The starting design is a 94-residue minibinder that sits against the strands and loops of its target, a DUF2188 domain-containing protein from Saccharomonospora.

Target sequence: MCTSYSVVFRFSPDSLTWLVSRGPTALSRHCRKRDAVREAARLARASGRAKLTVERVDGSVQCVRHYGRTIPRDGDGRAPADGDSVTV

Starting binder sequence: SPPSVESVARMIKMAIIRYQADLQPPEEWKKEPGVQPVPPPNPDPNVLSPAVKRMIRDELKRLGGLAPEAVDKLREKMPDRPAVVDQIEEIARN

The two are predicted to dock like this:
């Protein structure tokens, strides 16, 4: 349905780095989380419908951001039949 | 040469601070439309996750362990987080 991007922490012996990935594929590495998030957002925005998942240092999901269309809505103002968890 | 007591304590403090900061969404995202914060598996900042503990333990092994003086320094640097320092001491013993 849409392209999945992620910002994932990767341990390095010399430094702490953040990896921008599309699915399992690494695209770029950044020293600062802010820079990684910025790049992932740029790629996601350019991909049309996309989802960006930002992880914590420990690999848990910190937040999710959706691009392209309003998340899980199908059309103008109508929720899909897939339930009410699509709000907010 | 082995790293100083101060340097090891500072490294551990920085890892803890980064972990604790990540329990909240980034400040610049609070106002962004379409951002959905996800609660951490354990929101208690005084409980280190297993992955963070493993990460710190692996680095301590690379550095040759954690001297008792470094634990004392870490308690001095983090007087408001004694439970976290206890967890660091525990993983260093194992």
């Amino acid at each position: 349905m849409c392209t999945s991007y992620s910002v994932v922490f990767r341990f390095s012996p010399d430094s702490l780095t953040w990896l921008v990935s599309r699915g399992p594929t690494a695209l770029s590495r950044h020293c600062r989380k802010r820079d990684a998030v910025r790049e992932a957002a740029r790629l996601a925005r350019a991909s049309g419908r996309a989802k960006l998942t930002v992880e914590r240092v420990d690999g848990s999901v910190q937040c999710v951001r959706h691009y392209g269309r309003t998340i899980p809505r199908d059309g103008d103002g109508r929720a899909p039949a897939d339930g009410d968890s699509v709000t907010v | 040469s082995p790293p100083s007591v101060e340097s090891v304590a500072r490294m551990i403090k920085m890892a803890i601070i980064r972990y604790q900061a990540d329990l909240q969404p980034p400040e610049e995202w609070k106002k962004e439309p379409g951002v959905q914060p996800v609660p951490p598996p354990n929101p208690d900042p005084n409980v280190l996750s297993p992955a963070v503990k493993r990460m710190i333990r692996d680095e301590l092994k690379r550095l040759g362990g954690l001297a008792p003086e470094a634990v004392d320094k870490l308690r001095e640097k983090m007087p408001d987080r004694p439970a976290v320092v206890d967890q660091i001491e525990e993983i260093a013993r194992n």

Nothing here is measured: all structures and binding effects are computational predictions.

The binder's short strand and flanking loops pair, backbone to backbone, with target Gln62, Val64 and His66. Its first helix lies against target Leu16, Lys33 and the loop from Arg56 to Asp58. Its second helix rests Trp29 on target Cys63, and its third reaches target Phe9, Val57 and Asp58. Every substitution is made in the binder, and each variant is built from and compared with the running best, initially the starting design.

Q: What happens on changing Asp22 to Gln, in the first helix?

A: This is predicted to impair binding severely. Asp22 forms a salt bridge with target Lys33 and hydrogen bonds with target Arg56, Val57 and Gln62. With the longer, uncharged glutamine, the binder has no reliable placement, suggesting that this particular design leans heavily on that polar network.

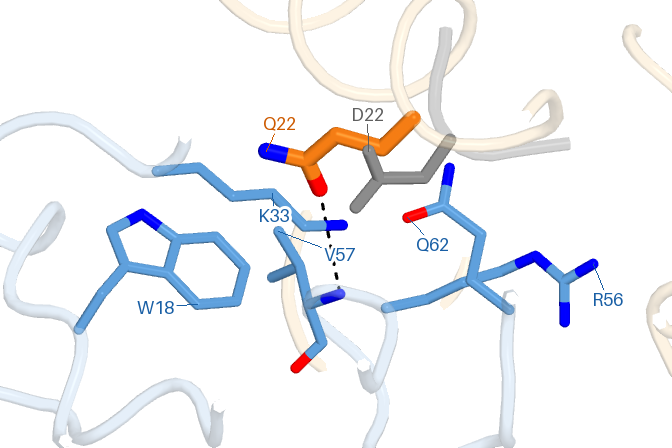
Asp22 to Gln, with the old side chain gray, the new one orange, and target residues including Lys33, Arg56 and Val57 blue. Only one of the repeated predictions is pictured each time, with dashes for its possible hydrogen bonds; a bond that most other predictions lack is treated as absent in the text.

Q: What about Gly34 to Asn, in the loop before the strand?

A: It is predicted to improve binding. The backbone hydrogen bond with target His66 remains, and the new amide side chain also bonds to that residue's backbone, plausibly securing the end of the strand pairing. The running best now carries Asn34.

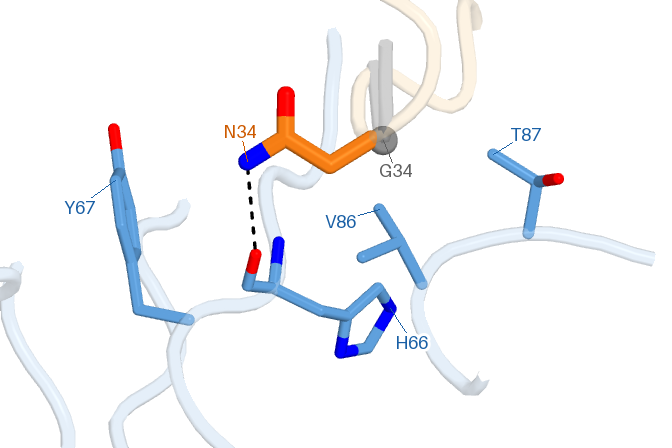
Gly34 to Asn, beside target His66 and Tyr67.

Q: Suppose we change Met11 to Leu in the first helix and return Asn34 to Gly?

A: This variant is expected to be a much weaker binder. Met11 lies against target Phe11 and Ser15, Asn34 bonds to target His66, and without them no convincing complex emerges. The loss seems larger than undoing Asn34 would explain, so the shorter, branched leucine probably contributes.

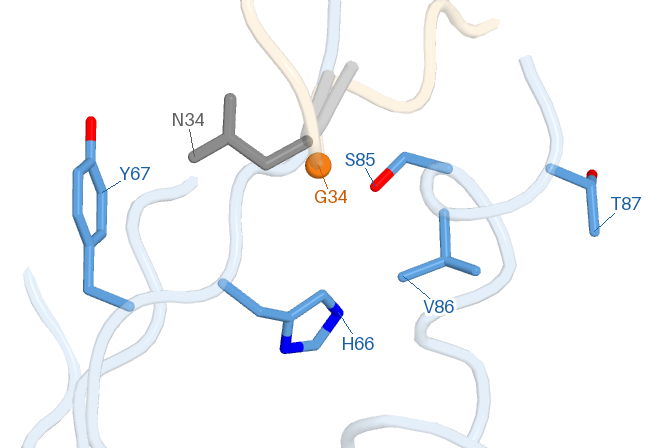
Asn34 to Gly, near target His66 and Tyr67.

Q: How does the third helix take Met55 to Leu with Glu59 to Trp?

A: The pair is predicted to be deleterious. Leu55 keeps methionine's contact with target Phe11 but loses Phe9. Trp59 retains target Phe11, adds Ser12 and Pro13, and hydrogen-bonds to the Ser12 backbone. Elsewhere, binder Met11 gains target Asp14, while binder Pro41 leaves target Ser60. The lost packing may outweigh the gains, though neither substitution is tested alone.

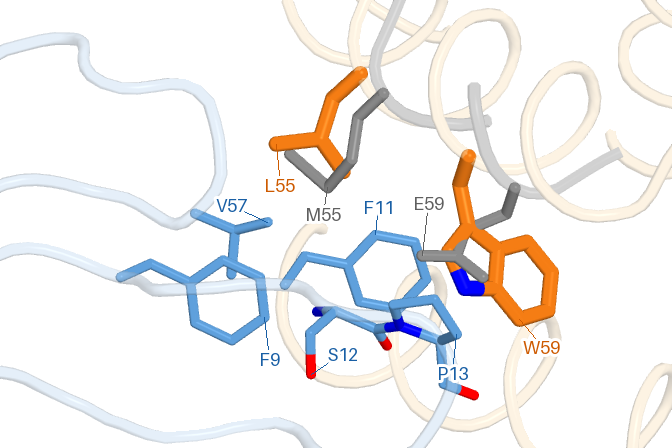
Met55 to Leu and Glu59 to Trp, with target Phe9, Phe11, Ser12 and Pro13.

Q: With Asn34 in place, what does Asp22 to Gln do?

A: It is again far inferior by the score. The charge that pairs with target Lys33 is gone, and the binder's position becomes uncertain. Asn34 apparently cannot compensate.

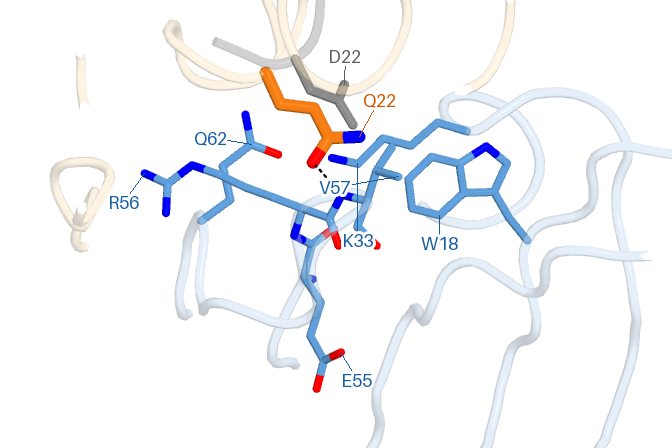
Asp22 to Gln, among target Lys33, Glu55, Arg56 and Val57.

Q: What follows from Pro43 to Ala, in the long loop before the third helix?

A: The variant is expected to be a far weaker binder. Neither proline nor alanine makes a lasting contact with the target, so the contacts do not explain the result. Proline restricts backbone motion, and one possibility is that it helps hold this loop in shape.

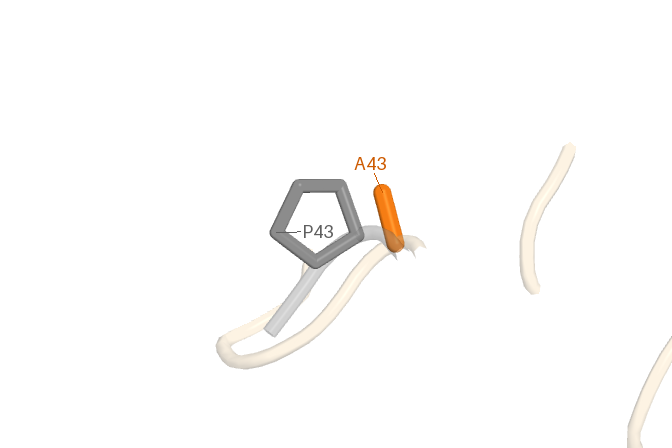
Pro43 to Ala, with no target residue close enough to be shown.

Q: And Asp22 to His, back in the first helix?

A: Histidine is predicted to be strongly deleterious, leaving no dependable binding arrangement. Its bulky, mostly neutral ring is presumably a poor stand-in, in this design, for a small carboxylate between target Lys33 and the Val57 backbone.

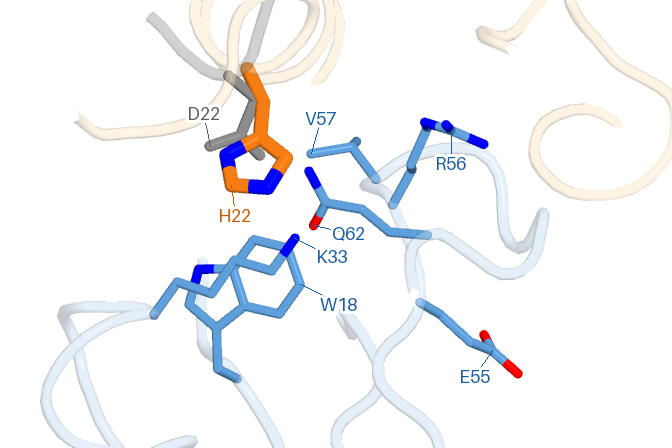
Asp22 to His, with target Trp18, Lys33, Arg56 and Val57.

Q: What if we combine Pro33 to His, in the loop before the strand, with Ala51 to Asn in the third helix?

A: Together they are predicted to impair binding greatly. Pro33 has no stable partner on the target, and His33 only grazes target Val86. Asn51 keeps alanine's contact with target Asp58 and adds a hydrogen bond to its backbone. These contacts do not account for the loss. A looser loop or asparagine's lower tendency to form a helix might.

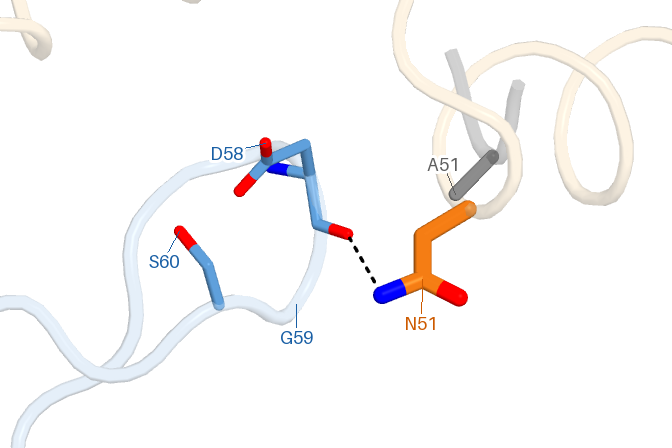
Ala51 to Asn, next to target Asp58, Gly59 and Ser60.

Q: How does Tyr19 to Leu fare in the first helix?

A: It is far inferior by the score. Leucine lies on target Val57 and Asp58, as tyrosine does, but its neighbours adjust. The backbone hydrogen bond to target Arg56 passes from binder Asp22 to Leu23, Asp22 settles against target Val57, and binder Met11 reaches target Pro13. The broad aromatic ring may seat the helix in a way that leucine cannot.

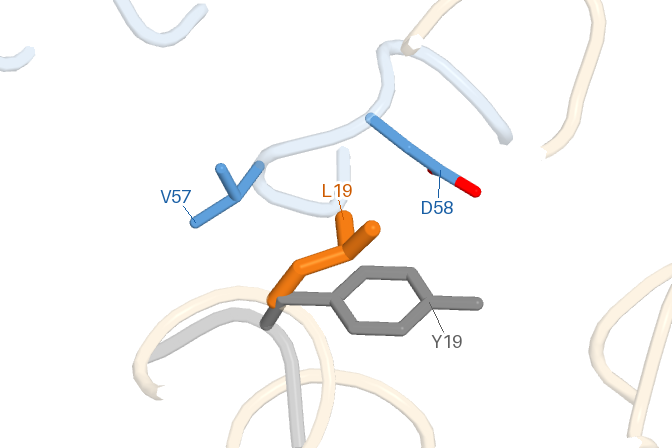
Tyr19 to Leu, against target Val57 and Asp58.

Q: What do Ala15 to Leu and Asp22 to Gln do together in that helix?

A: The combination is predicted to be beneficial. Ala15 hardly reaches target Leu16 and Val57, whereas Leu15 nestles against target Phe9, Phe11 and Val57, a hydrophobic patch suited to a larger nonpolar side chain. Gln22 loses the salt bridge to target Lys33 and the bond to Gln62, but keeps its hold on Arg56 and Val57.

Gln22 alone fares very badly in the same background, so the rescue points to Leu15, whose packing probably makes the salt bridge dispensable. That does not show glutamine to be preferable to aspartate. The running best now carries Leu15, Gln22 and Asn34.

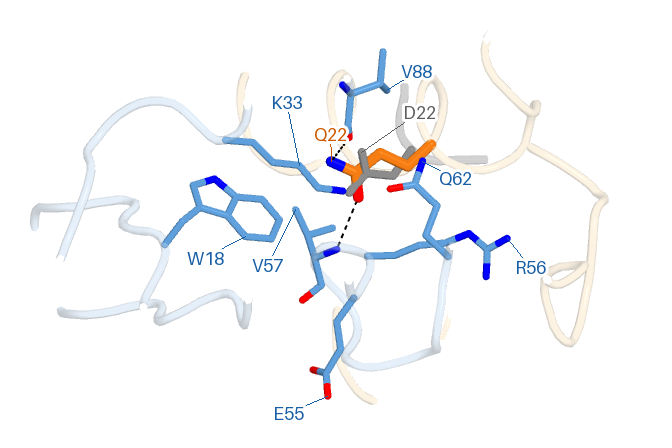
Asp22 to Gln, near target Lys33, Arg56, Val57 and Gln62.

Q: What about Val35 to Glu in the strand, with Val38 to Leu just beyond it?

A: This variant is expected to be a much weaker binder, and its placement is unresolved. Val35 rests on target Cys63 and Arg65, while Val38 touches target Val61 and bonds through its backbone to Arg56 and Gln62. Valine favors an extended backbone, so either replacement could disturb the strand pairing as well as the packing.

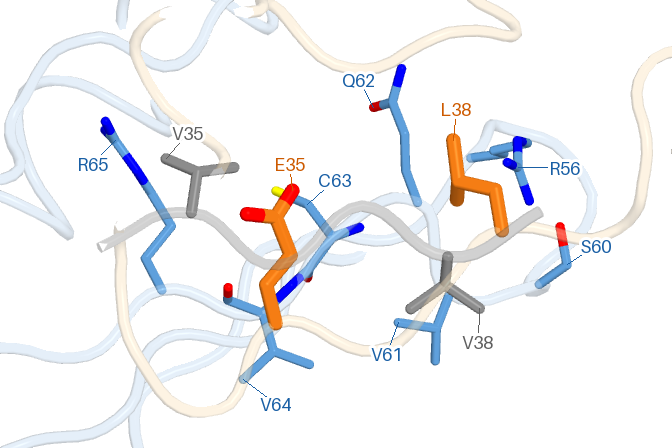
Val35 to Glu and Val38 to Leu, overlaid on the earlier pose beside target Arg56 and Ser60 through Arg65.

Q: Suppose we change Trp29 to Leu in the second helix and Ser49 to Tyr in the long loop?

A: The pair is predicted to be strongly deleterious. Trp29 spreads across target Gln62, Cys63 and Val86, and Ser49 hydrogen-bonds to target Asp58. The variant finds no clear seat on the target. Leucine may cover too little surface, or tyrosine may be too large for serine's place.

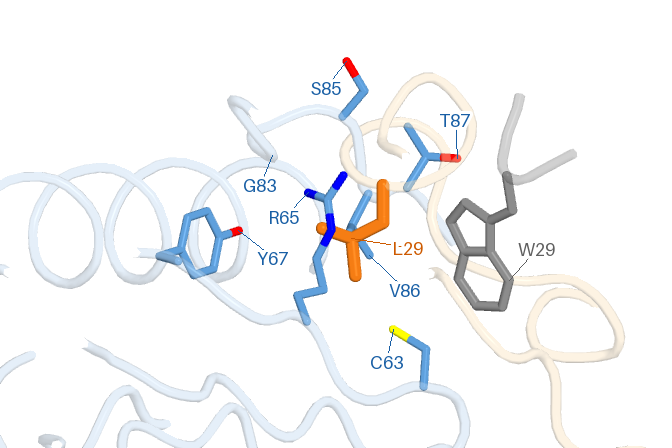
Trp29 to Leu, superimposed on the earlier pose with target Cys63, Arg65 and Val86.

Q: What comes of Leu15 to Trp with Trp29 to Gln?

A: These substitutions are predicted to impair binding severely, with no trustworthy complex to inspect. Tryptophan could crowd the space that Leu15 fills beside target Phe9, Phe11 and Val57, while glutamine removes a broad ring from target Gln62, Cys63 and Val86. Either could be responsible.

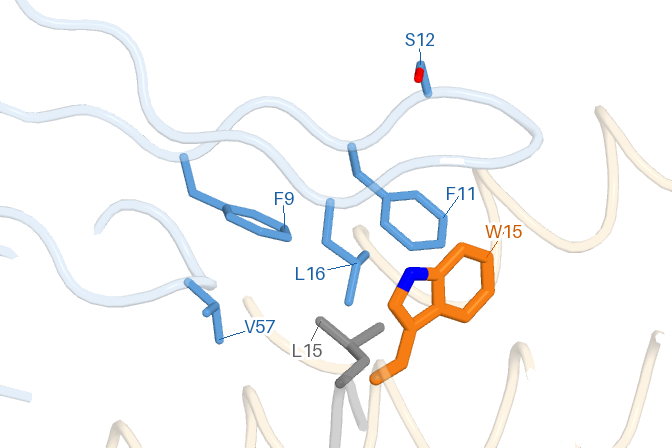
Leu15 to Trp, placed on the earlier pose among target Phe9, Phe11 and Val57.

Q: And Glu32 to Leu, in the loop after the second helix, with Met55 to Glu?

A: The variant is far inferior by the score, and how it would dock is unclear. Leucine cannot keep Glu32's salt bridge with target Arg65, and Glu55 puts a charge where methionine meets target Phe9 and Phe11. Both look chemically costly, but their effects cannot be separated.

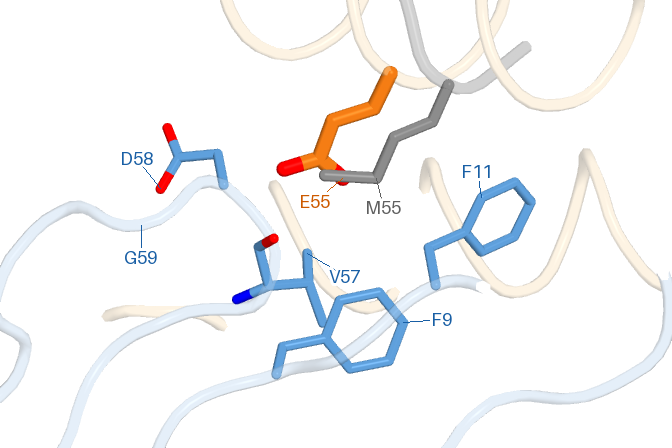
Met55 to Glu, overlaid on the earlier pose near target Phe9, Phe11 and Val57.

Q: What does Leu15 to Tyr do on its own?

A: It is expected to give a much weaker binder. Tyr15 keeps target Val57 but trades Phe9 and Phe11 for Asp58, and the binder shifts. Binder Tyr19, Gln22 and Gln24 gain contacts with target Arg56, Lys33 and Gln62, respectively. Meanwhile, binder Asn34 loses its side-chain bond to target His66, and target Asp58 loses its hydrogen bond from Ser49 and its packing with Ala51. The longer ring with its polar tip seems to fit the hydrophobic patch poorly.

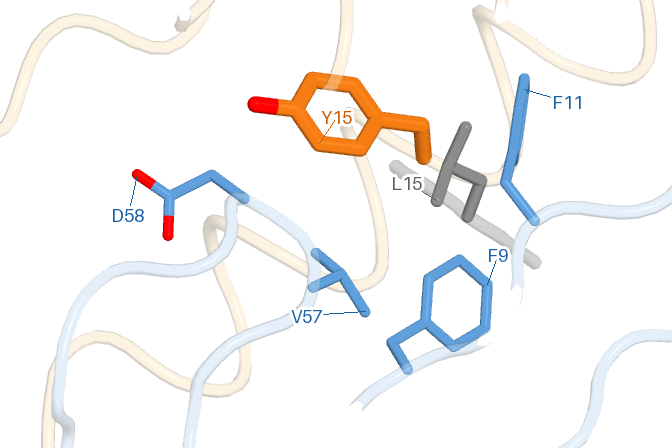
Leu15 to Tyr, with target Phe9, Phe11, Val57 and Asp58.

Q: How about Glu28 to Lys in the second helix, with Pro40 to Val in the long loop?

A: This is predicted to be highly deleterious. Glu28 touches and hydrogen-bonds to target Thr87, and Pro40 lies against target Arg56. Once both are replaced, the binder cannot be placed with any certainty. The reversed charge, a more flexible loop or both may be the cause.

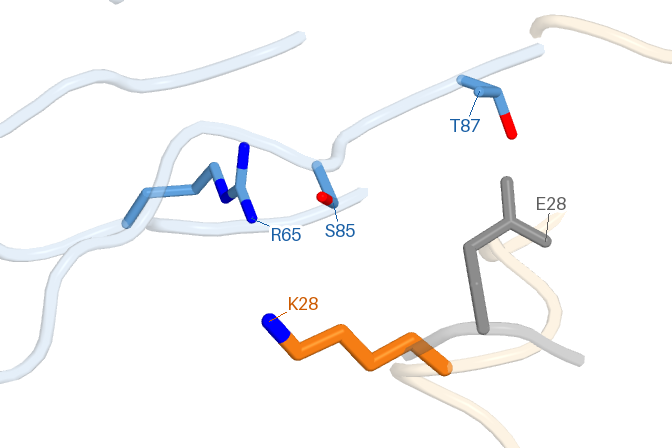
Glu28 to Lys, superimposed on the earlier pose beside target Arg65, Ser85 and Thr87.

Q: What happens with Glu59 to Gln, in the third helix?

A: The variant is expected to be a stronger binder. Glu59 rests on target Phe11 and Pro13. Gln59 keeps the Phe11 contact and hydrogen-bonds to the Pro13 backbone, its amide supplying a donor that glutamate lacks. Binder Arg62 also gains a salt bridge with target Asp14, perhaps because a competing negative charge is gone. Gln59 joins Leu15, Gln22 and Asn34 in the running best.

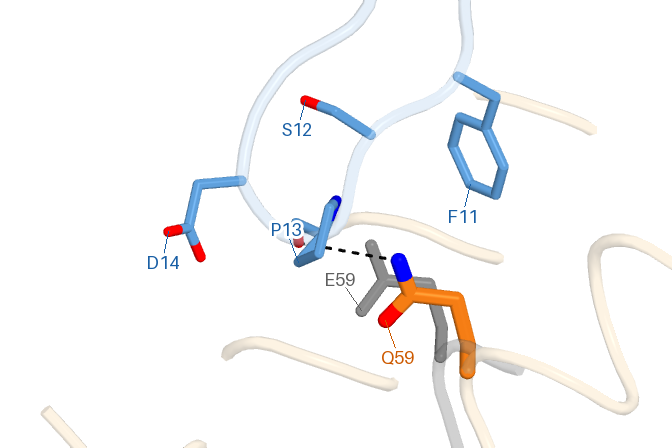
Glu59 to Gln, alongside target Phe11, Ser12, Pro13 and Asp14.

Q: And Arg18 to Met, in the first helix?

A: It is predicted to be about neutral. Arg18 lies against target Leu16, whereas Met18 turns to target Phe9 and Val57, and binder Val38 adds packing with target Gln62. One set of contacts appears to be worth roughly as much as the other. The running best keeps Arg18.

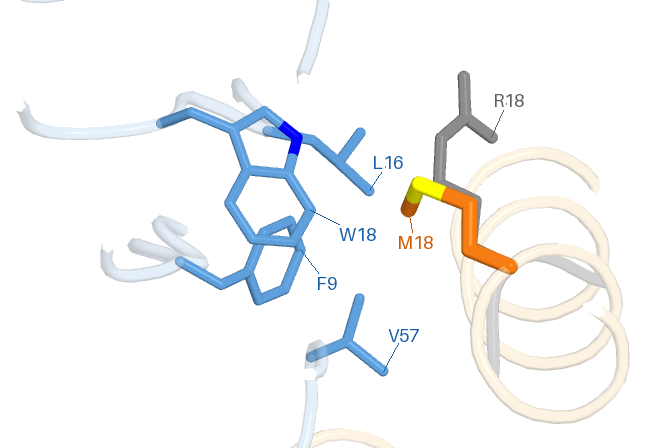
Arg18 to Met, among target Phe9, Leu16, Trp18 and Val57.

Q: What if we pair Gln22 to Ala with Trp29 to Tyr?

A: The pair is predicted to impair binding greatly, and no well-defined complex results. In the running best, Gln22 hydrogen-bonds to target Lys33 and the Val57 backbone, which alanine's methyl group cannot do. Trp29 covers target Gln62, Cys63 and Thr87, where tyrosine offers a smaller ring. Either loss, or both, could matter.

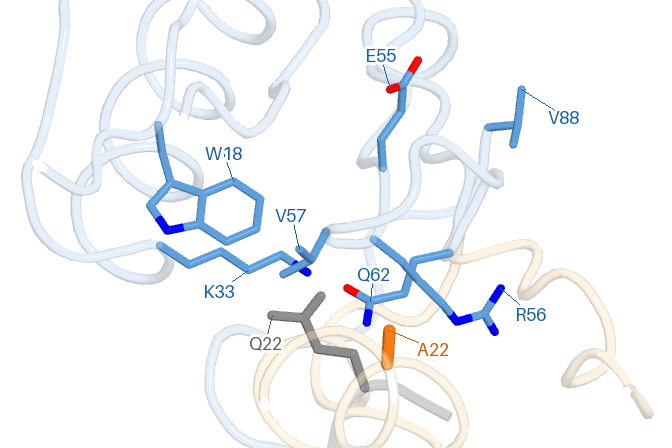
Gln22 to Ala, placed on the earlier pose with target Lys33, Arg56 and Val57.

The best design overall carries Ala15 to Leu, Asp22 to Gln, Gly34 to Asn and Glu59 to Gln. It is far superior to the starting design by the score, and its interface is predicted with confidence.

Final binder sequence: SPPSVESVARMIKMLIIRYQAQLQPPEEWKKEPNVQPVPPPNPDPNVLSPAVKRMIRDQLKRLGGLAPEAVDKLREKMPDRPAVVDQIEEIARN

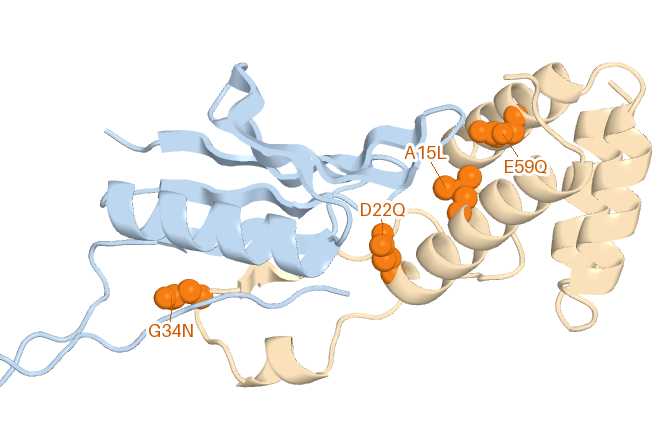
The whole final complex, with the target pale blue, the binder pale orange, and the side chains that differ from the start as orange spheres.

So what does this target want from a binder? The predictions favor nonpolar side chains of the proper size against target Phe9, Phe11 and Val57. Leucine serves at binder position 15, where tyrosine does much worse, and methionines at 11 and 55 flank it. Around that patch, they favor Tyr19 over leucine on target Val57 and Asp58, and hydrogen-bonding amides at binder positions 34 and 59. Gln59 meets the backbone of target Pro13, with binder Arg62 pairing with target Asp14 nearby. Position 22 suits a polar side chain that reaches target Lys33 and the Val57 backbone: aspartate, or glutamine when Leu15 is present. Position 18 accepts either arginine or methionine.

The predictions also favor keeping the strand pairing along target Gln62 to His66, together with binder Trp29, Glu32, Val35 and Val38, although the evidence for these residues, as for the two methionines, comes only from paired substitutions. They argue against bulky rings at position 15, against removing the charge at 22 without added packing, and against assuming that a loop proline such as Pro43 is free to change because it does not touch the target.